Engineer: The target is an XRE family transcriptional regulator from Lactobacillales: MENDKKRRRPPYKELMAWMILNDVERKDFMKVLNLKDATLSHRLNGTGSDFTPSEIRVLVKTYGKKMLSLFYFDE

The starting design is a 93-residue minibinder: SRKERRERARKKFARLAKDFLNNPTPRSAAITYVALANFFGLDPALVNPGGSPAGASPEQVAILKEFKRLAKLAKKDPKKFRKEFKKFIRKVL

A model of the two together, with the target as the first chain:
Amino acid sequence: MENDKKRRRPPYKELMAWMILNDVERKDFMKVLNLKDATLSHRLNGTGSDFTPSEIRVLVKTYGKKMLSLFYFDE
Amino acid sequence: SRKERRERARKKFARLAKDFLNNPTPRSAAITYVALANFFGLDPALVNPGGSPAGASPEQVAILKEFKRLAKLAKKDPKKFRKEFKKFIRKVL
């Protein structure tokens, strides 16, 4: 078992900071997106599949269109 | 070196904090928070139960919580935010 997770993309650090600043917990995202904790961790940390367009639409509908600026790709 | 990395992180936080002071958007707040955590040598993606970054000292936790309070204040009372956030920047730097 690997101790270091392989990253497919940069972590969503700004999204995670936004969650902290707005008292939005991981369990809130799990509920809204119907995701298990491990799956959400992979989404946020870049160690698995990315958020789907449908999941991003749910977050935008839930938290507002300002969420879009938090899902940029760092190249 | 470690000293040079810390100084670059300090300067980056200072620049982003000034930008946030002048244009307090949710994205700018998030970016500035990440910069503050980086200046403290913390990874904001690694959070303890209860919402504090892993490895933060009690003083660092207090400063991060104060940033959070001020970020919320920016929307509620922009004048008070600007006054208090200027003092916050000076205290941290």

Where do they meet?

Analyst: The binder's second helix lies against target Lys13 through Leu21, also reaching Lys66 and Ser69. The following loop touches target Met16, and the third helix meets target Ile20, Leu21 and Asp23. All structures and outcomes here are computed, not measured.

Engineer: Each step changes the best design so far, the template. What do Y33Q and K68M do?

Analyst: Computed binding goes down sharply. In the template, binder Tyr33 covers the nonpolar target residues Ala17, Ile20 and Leu21. Binder Lys68, in the third helix, rests on Leu21, hydrogen-bonds to the Ile20 backbone and pairs with Asp23. Ring and charge disappear together, and no reliable pose emerges.

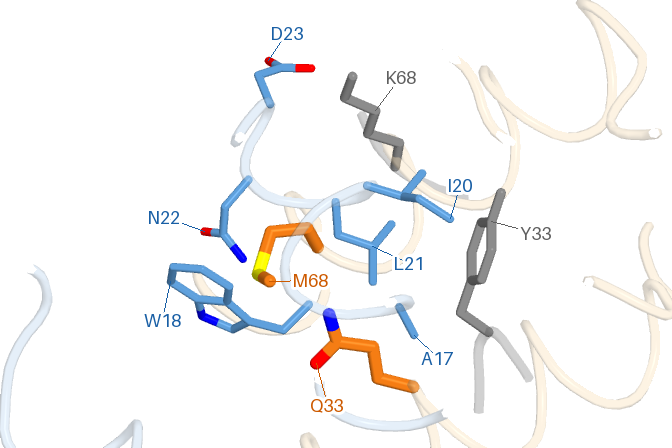
Y33Q and K68M near target Ala17, Ile20, Leu21 and Asp23, with old side chains gray, new ones orange and target residues blue. Dashes in these pictures mark polar contacts in a single prediction; the description keeps to bonds found in a majority of the models.

Engineer: And A45Y with K72Y?

Analyst: The pair is a much poorer predicted binder, with uncertain placement. The binder's loop residue Ala45 lies against target Met16, and its Lys72 forms a salt bridge with target Asp23. Crowding in the loop or the lost charge could be responsible.

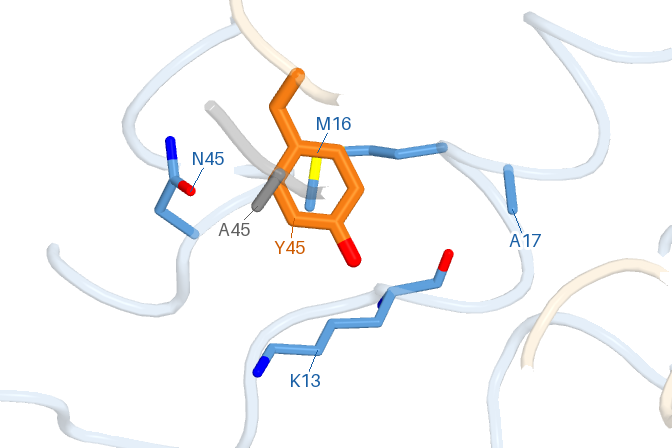
A45Y beside target Lys13, Met16 and Ala17.

Engineer: What about R27S, in the second helix?

Analyst: It is predicted to weaken binding greatly. Binder Arg27 leans on target Ser69 and hydrogen-bonds to its backbone. Serine probably lacks the reach, and the complex has no dependable pose.

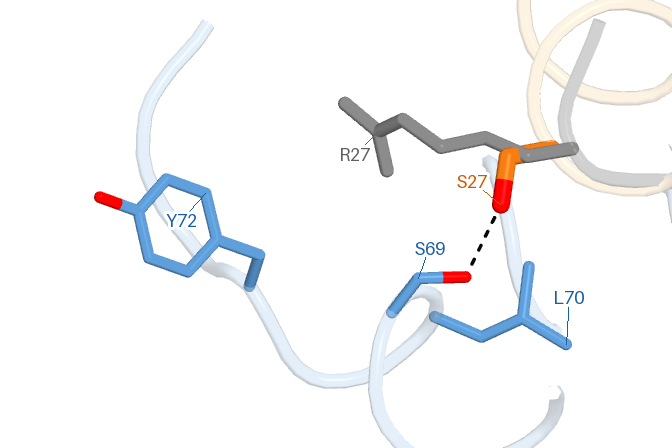
R27S near target Ser69, Leu70 and Tyr72.

Engineer: How does A30N fare?

Analyst: It is expected to hurt. Binder Ala30 nestles against target Glu14 and Trp18. Asparagine is larger and polar, which may not suit that close fit, though its placement is unresolved.

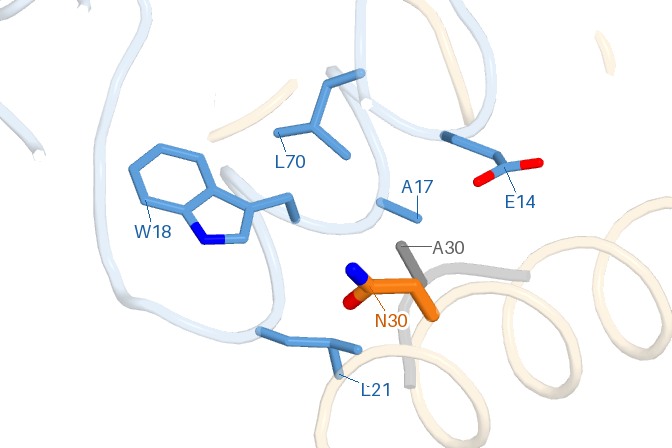
A30N beside target Glu14, Ala17 and Trp18.

Engineer: What happens with A30E and I31Y?

Analyst: They are computed to be strongly unfavorable. Binder Ile31 only grazes target Glu14, while Ala30 sits against it. A glutamate there could bring both crowding and repulsion, but without a trustworthy pose, the tyrosine's share is unknown.

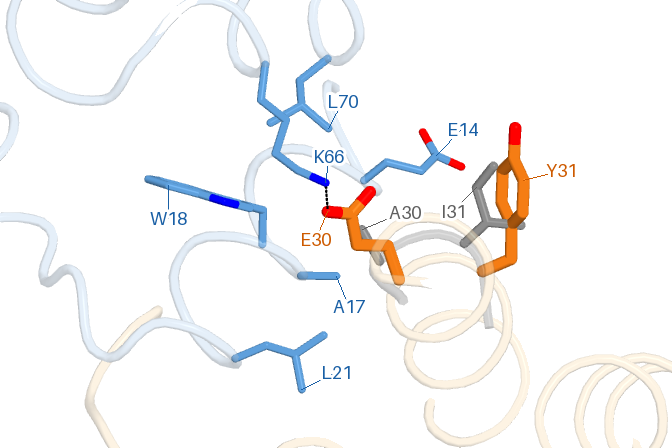
A30E and I31Y near target Glu14 and Trp18.

Engineer: And V34W with A45Y?

Analyst: Computed binding drops steeply. Binder Val34, in the second helix, fits against target Lys13 and Glu14, and binder Ala45 against Met16. Two large rings may hold the surfaces apart, although no clear arrangement emerges to confirm it.

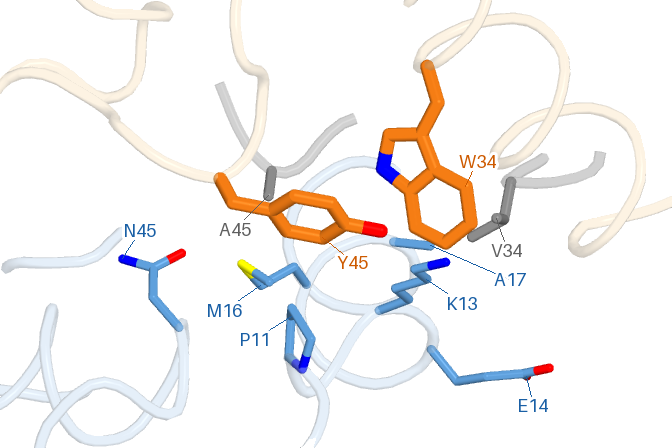
V34W and A45Y near target Lys13, Glu14 and Met16.

Engineer: What does A29I do?

Analyst: It is expected to hurt badly, leaving no settled pose. Binder Ala29 just brushes target Leu21, so the contacts explain little. A branched side chain might disturb the second helix or its packing.

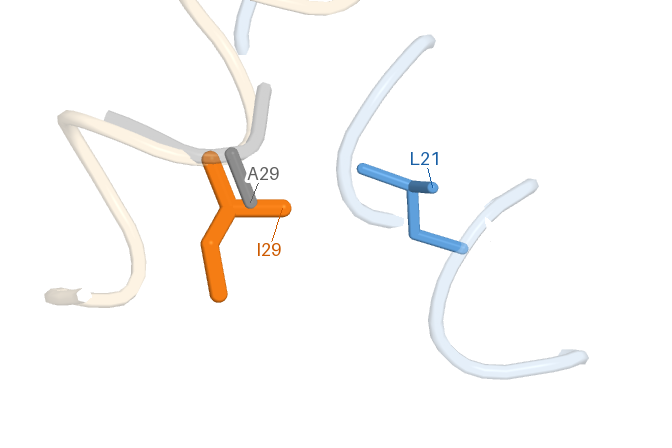
A29I beside target Leu21.

Engineer: How about R27K with I31L?

Analyst: Predicted binding is about unchanged, so the template stays. Binder Lys27 trades the contacts with target Ser69 for a salt bridge to Asp74. Binder Leu31 settles against target Glu14, while binder Ala30 loses touch with Trp18. Gains and losses may cancel.

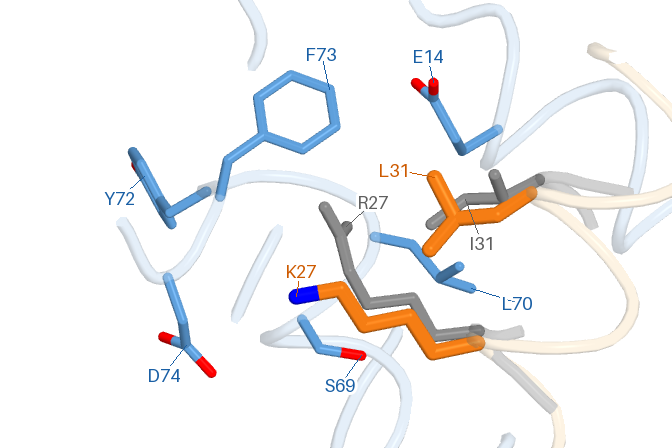
R27K and I31L near target Glu14, Ser69 and Asp74.

Engineer: And A30L with V34Y?

Analyst: This is a far poorer predicted binder, with no reliable placement. Both replacements enlarge binder side chains facing target Lys13, Glu14 and Trp18. Leucine keeps position 30 nonpolar, so bulk at either position is a plausible cause.

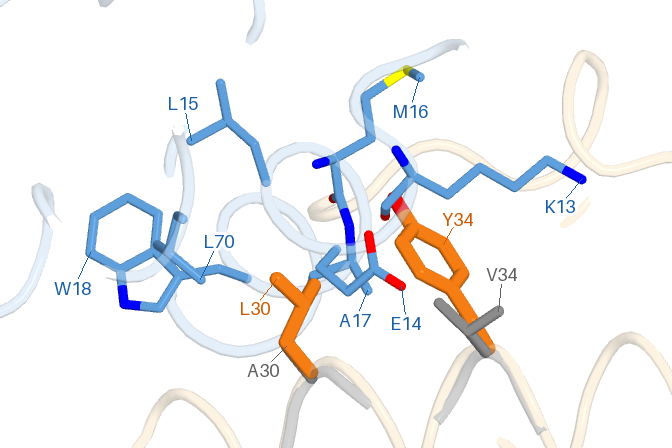
A30L and V34Y laid onto the template's pose, near target Lys13, Glu14 and Trp18.

Engineer: What comes of A30W and P44Q?

Analyst: Together they are predicted to weaken binding severely, and the pose is uncertain. The binder's loop residue Pro44 has no consistent target contact. Tryptophan in the alanine's space by target Glu14 and Trp18 is the likelier problem, though losing proline could alter the loop.

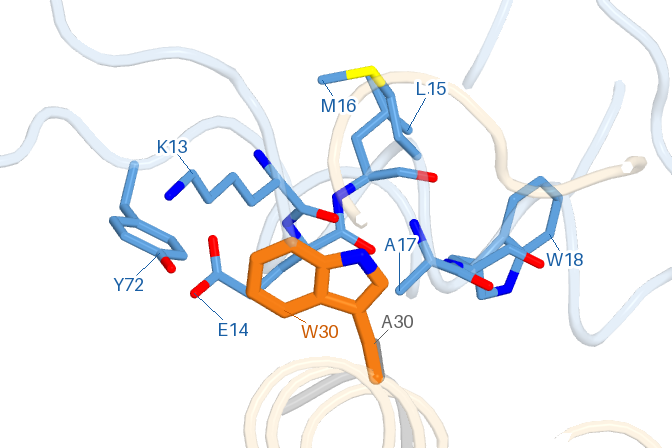
A30W laid onto the template's pose, near target Glu14, Ala17 and Trp18.

Engineer: And A30E with D43K?

Analyst: That combination is computed to be highly unfavorable. Binder Asp43, in the loop, skims target Lys13. The replacements could set like charges against both target Lys13 and Glu14, but no firm pose supports that inference.

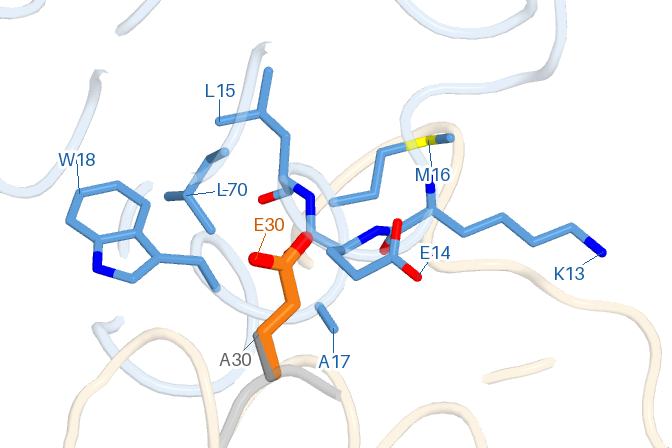
A30E laid onto the template's pose, near target Lys13, Glu14 and Trp18.

Engineer: What about Y33S with K68V?

Analyst: Computed binding falls a long way, and placement is unclear. Serine probably cannot cover target Ala17, Ile20 and Leu21 as tyrosine does, and valine has no charge to offer target Asp23.

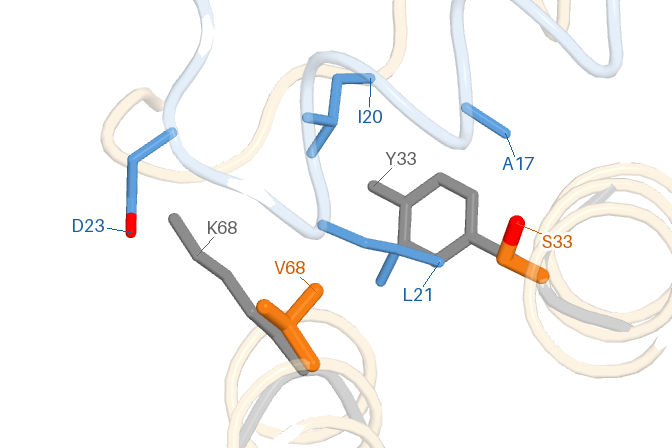
Y33S and K68V laid onto the template's pose, near target Ala17, Ile20, Leu21 and Asp23.

Engineer: And Y33Q alone?

Analyst: It is a much poorer predicted binder, lacking a dependable pose even with binder Lys68 intact. A flexible, polar amide seems a poor substitute for a ring over target Ala17, Ile20 and Leu21.

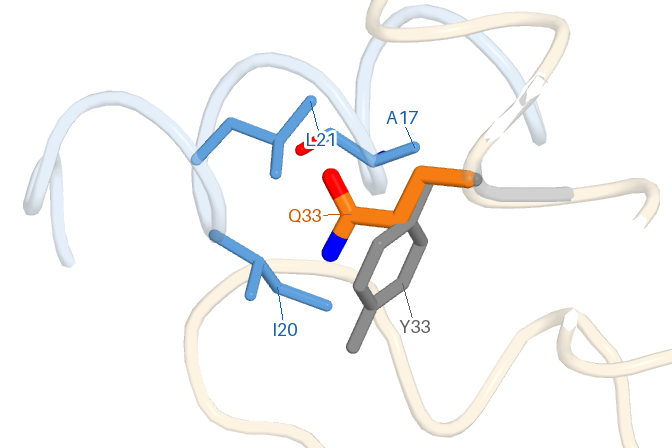
Y33Q laid onto the template's pose, beside target Ala17, Ile20 and Leu21.

Engineer: How does Y33I compare with the template?

Analyst: It is expected to hurt greatly, with no clear pose. Isoleucine is nonpolar like that target patch, but short and branched. The patch apparently needs breadth as well as hydrophobicity.

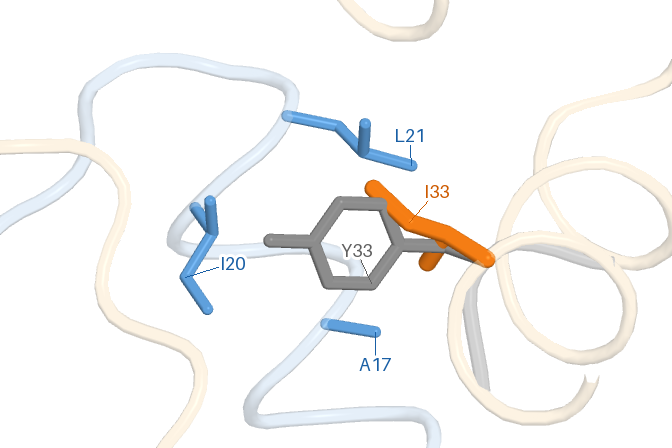
Y33I laid onto the template's pose, beside target Ala17, Ile20 and Leu21.

Engineer: What does I31K do?

Analyst: Computed binding goes up sharply, and this becomes the template. Where isoleucine grazes target Glu14, binder Lys31 lies against it. Binder Arg27 gains a salt bridge to that glutamate, and binder Val47 meets target Ile20. Positive charge probably suits this acidic spot, although the lysine itself shows no salt bridge.

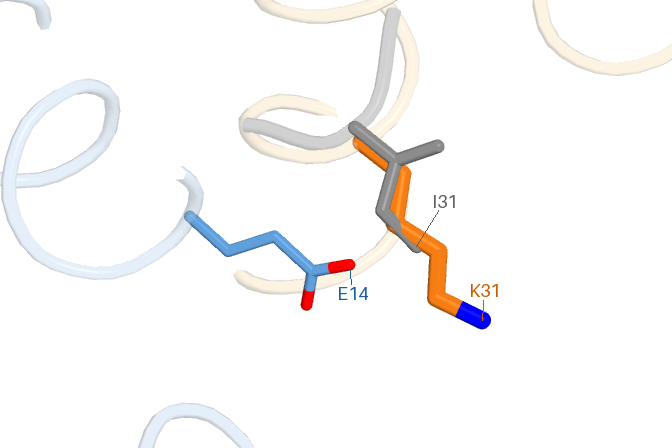
I31K beside target Glu14.

Engineer: And P26A with D43E?

Analyst: They are predicted to strengthen binding, and both carry forward. Binder Ala26 touches target Lys66 as the proline does, and binder Glu43, like the aspartate, only skims target Lys13. These contacts don't explain the gain or show which replacement supplies it.

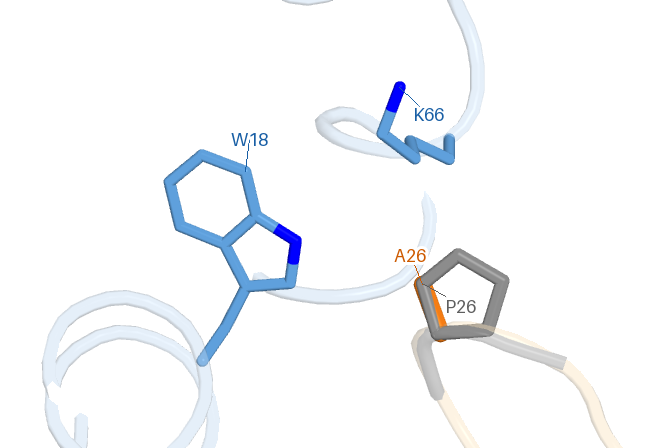
P26A near target Trp18 and Lys66.

Engineer: What about Y33F?

Analyst: Computed binding holds about level, and the template keeps tyrosine. Binder Phe33 covers the same target Ala17, Ile20 and Leu21, while binder Pro49 picks up target Met19. The ring appears to matter and the hydroxyl to be dispensable.

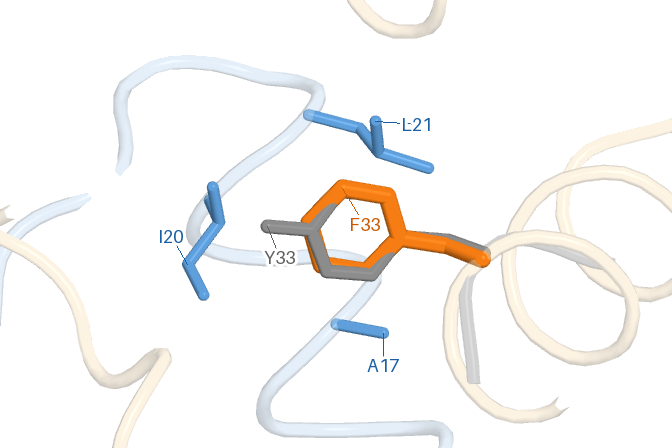
Y33F beside target Ala17, Ile20 and Leu21.

Engineer: And the binder replacements L21A and P44I?

Analyst: The result is a better predicted binder and becomes the template. Position 21, in the binder's first helix, has no lasting target contact either way. Binder Pro44 now grazes target Lys13, whereas Ile44 rests on Met16, and binder Leu46 gains contact with target Ile20. Added nonpolar packing may explain the gain, but neither replacement is tested alone.

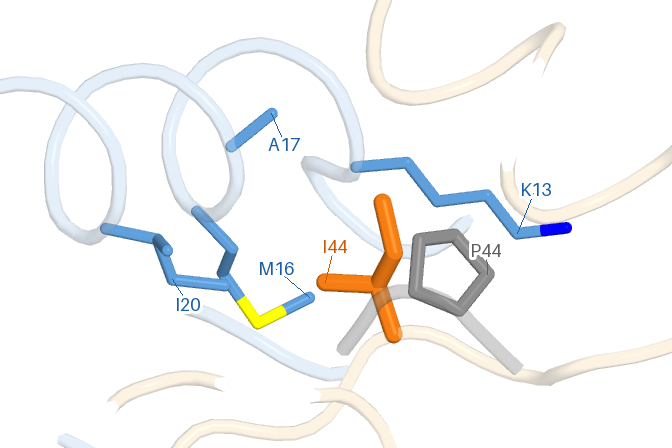
P44I near target Lys13, Met16 and Ile20.

Engineer: What happens with R27E and V34M?

Analyst: They are computed to be very unfavorable, so the template stays. Binder Arg27 here forms salt bridges with target Glu14, Asp74 and Glu75. Glu27 still touches target Ser69, but loses those bridges and the backbone hydrogen bond, and puts negative charge near Glu14. Binder Met34 keeps the valine's contacts with target Lys13 and Glu14, making charge reversal the likelier cause.

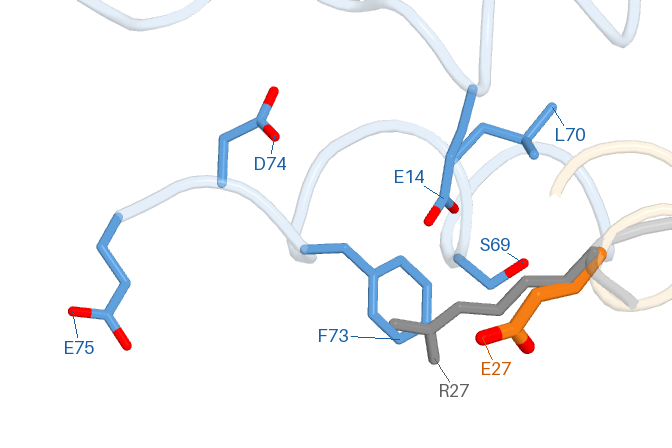
R27E near target Glu14, Ser69, Asp74 and Glu75.

Engineer: Which design is best overall?

Analyst: The one carrying L21A, P26A, I31K, D43E and P44I. It is a far better predicted binder than the start, with a confidently modelled interface: SRKERRERARKKFARLAKDFANNPTARSAAKTYVALANFFGLEIALVNPGGSPAGASPEQVAILKEFKRLAKLAKKDPKKFRKEFKKFIRKVL

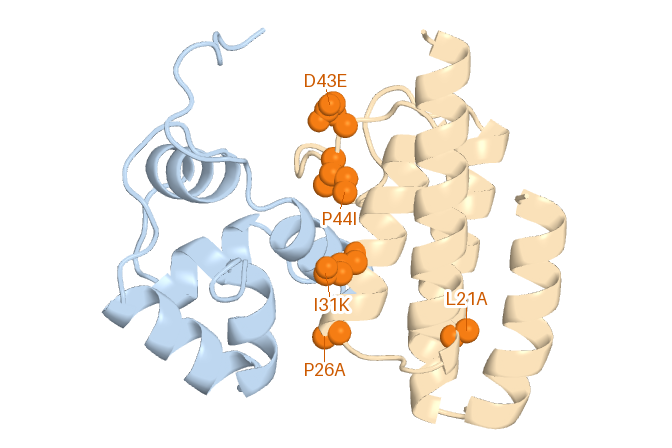
The whole final complex, target pale blue and binder pale orange, with side chains that differ from the start as orange spheres.

Engineer: So what does this target want from a binder?

Analyst: The predictions favor an aromatic ring at binder position 33 over target Ala17, Ile20 and Leu21, with a small alanine at 30 against target Glu14 and Trp18. They favor positive side chains nearby: binder Arg27 among target Glu14, Asp74 and Glu75, and binder Lys31 against Glu14.

In the best design's loop, Ile44 and Leu46 cover target Met16, with Leu46 extending to Met19, Ile20 and Arg26, while binder Glu43 pairs with target Lys13. From the binder's third helix, Phe67 rests on target Leu21, and Lys68 and Lys72 pair with target Asp23, though none of these is tested singly.

The predictions argue against losing the ring at binder position 33, putting a short or acidic residue at 27, or enlarging 29 or 30. Large rings at 34 and 45 also look risky, but that evidence comes only from paired replacements.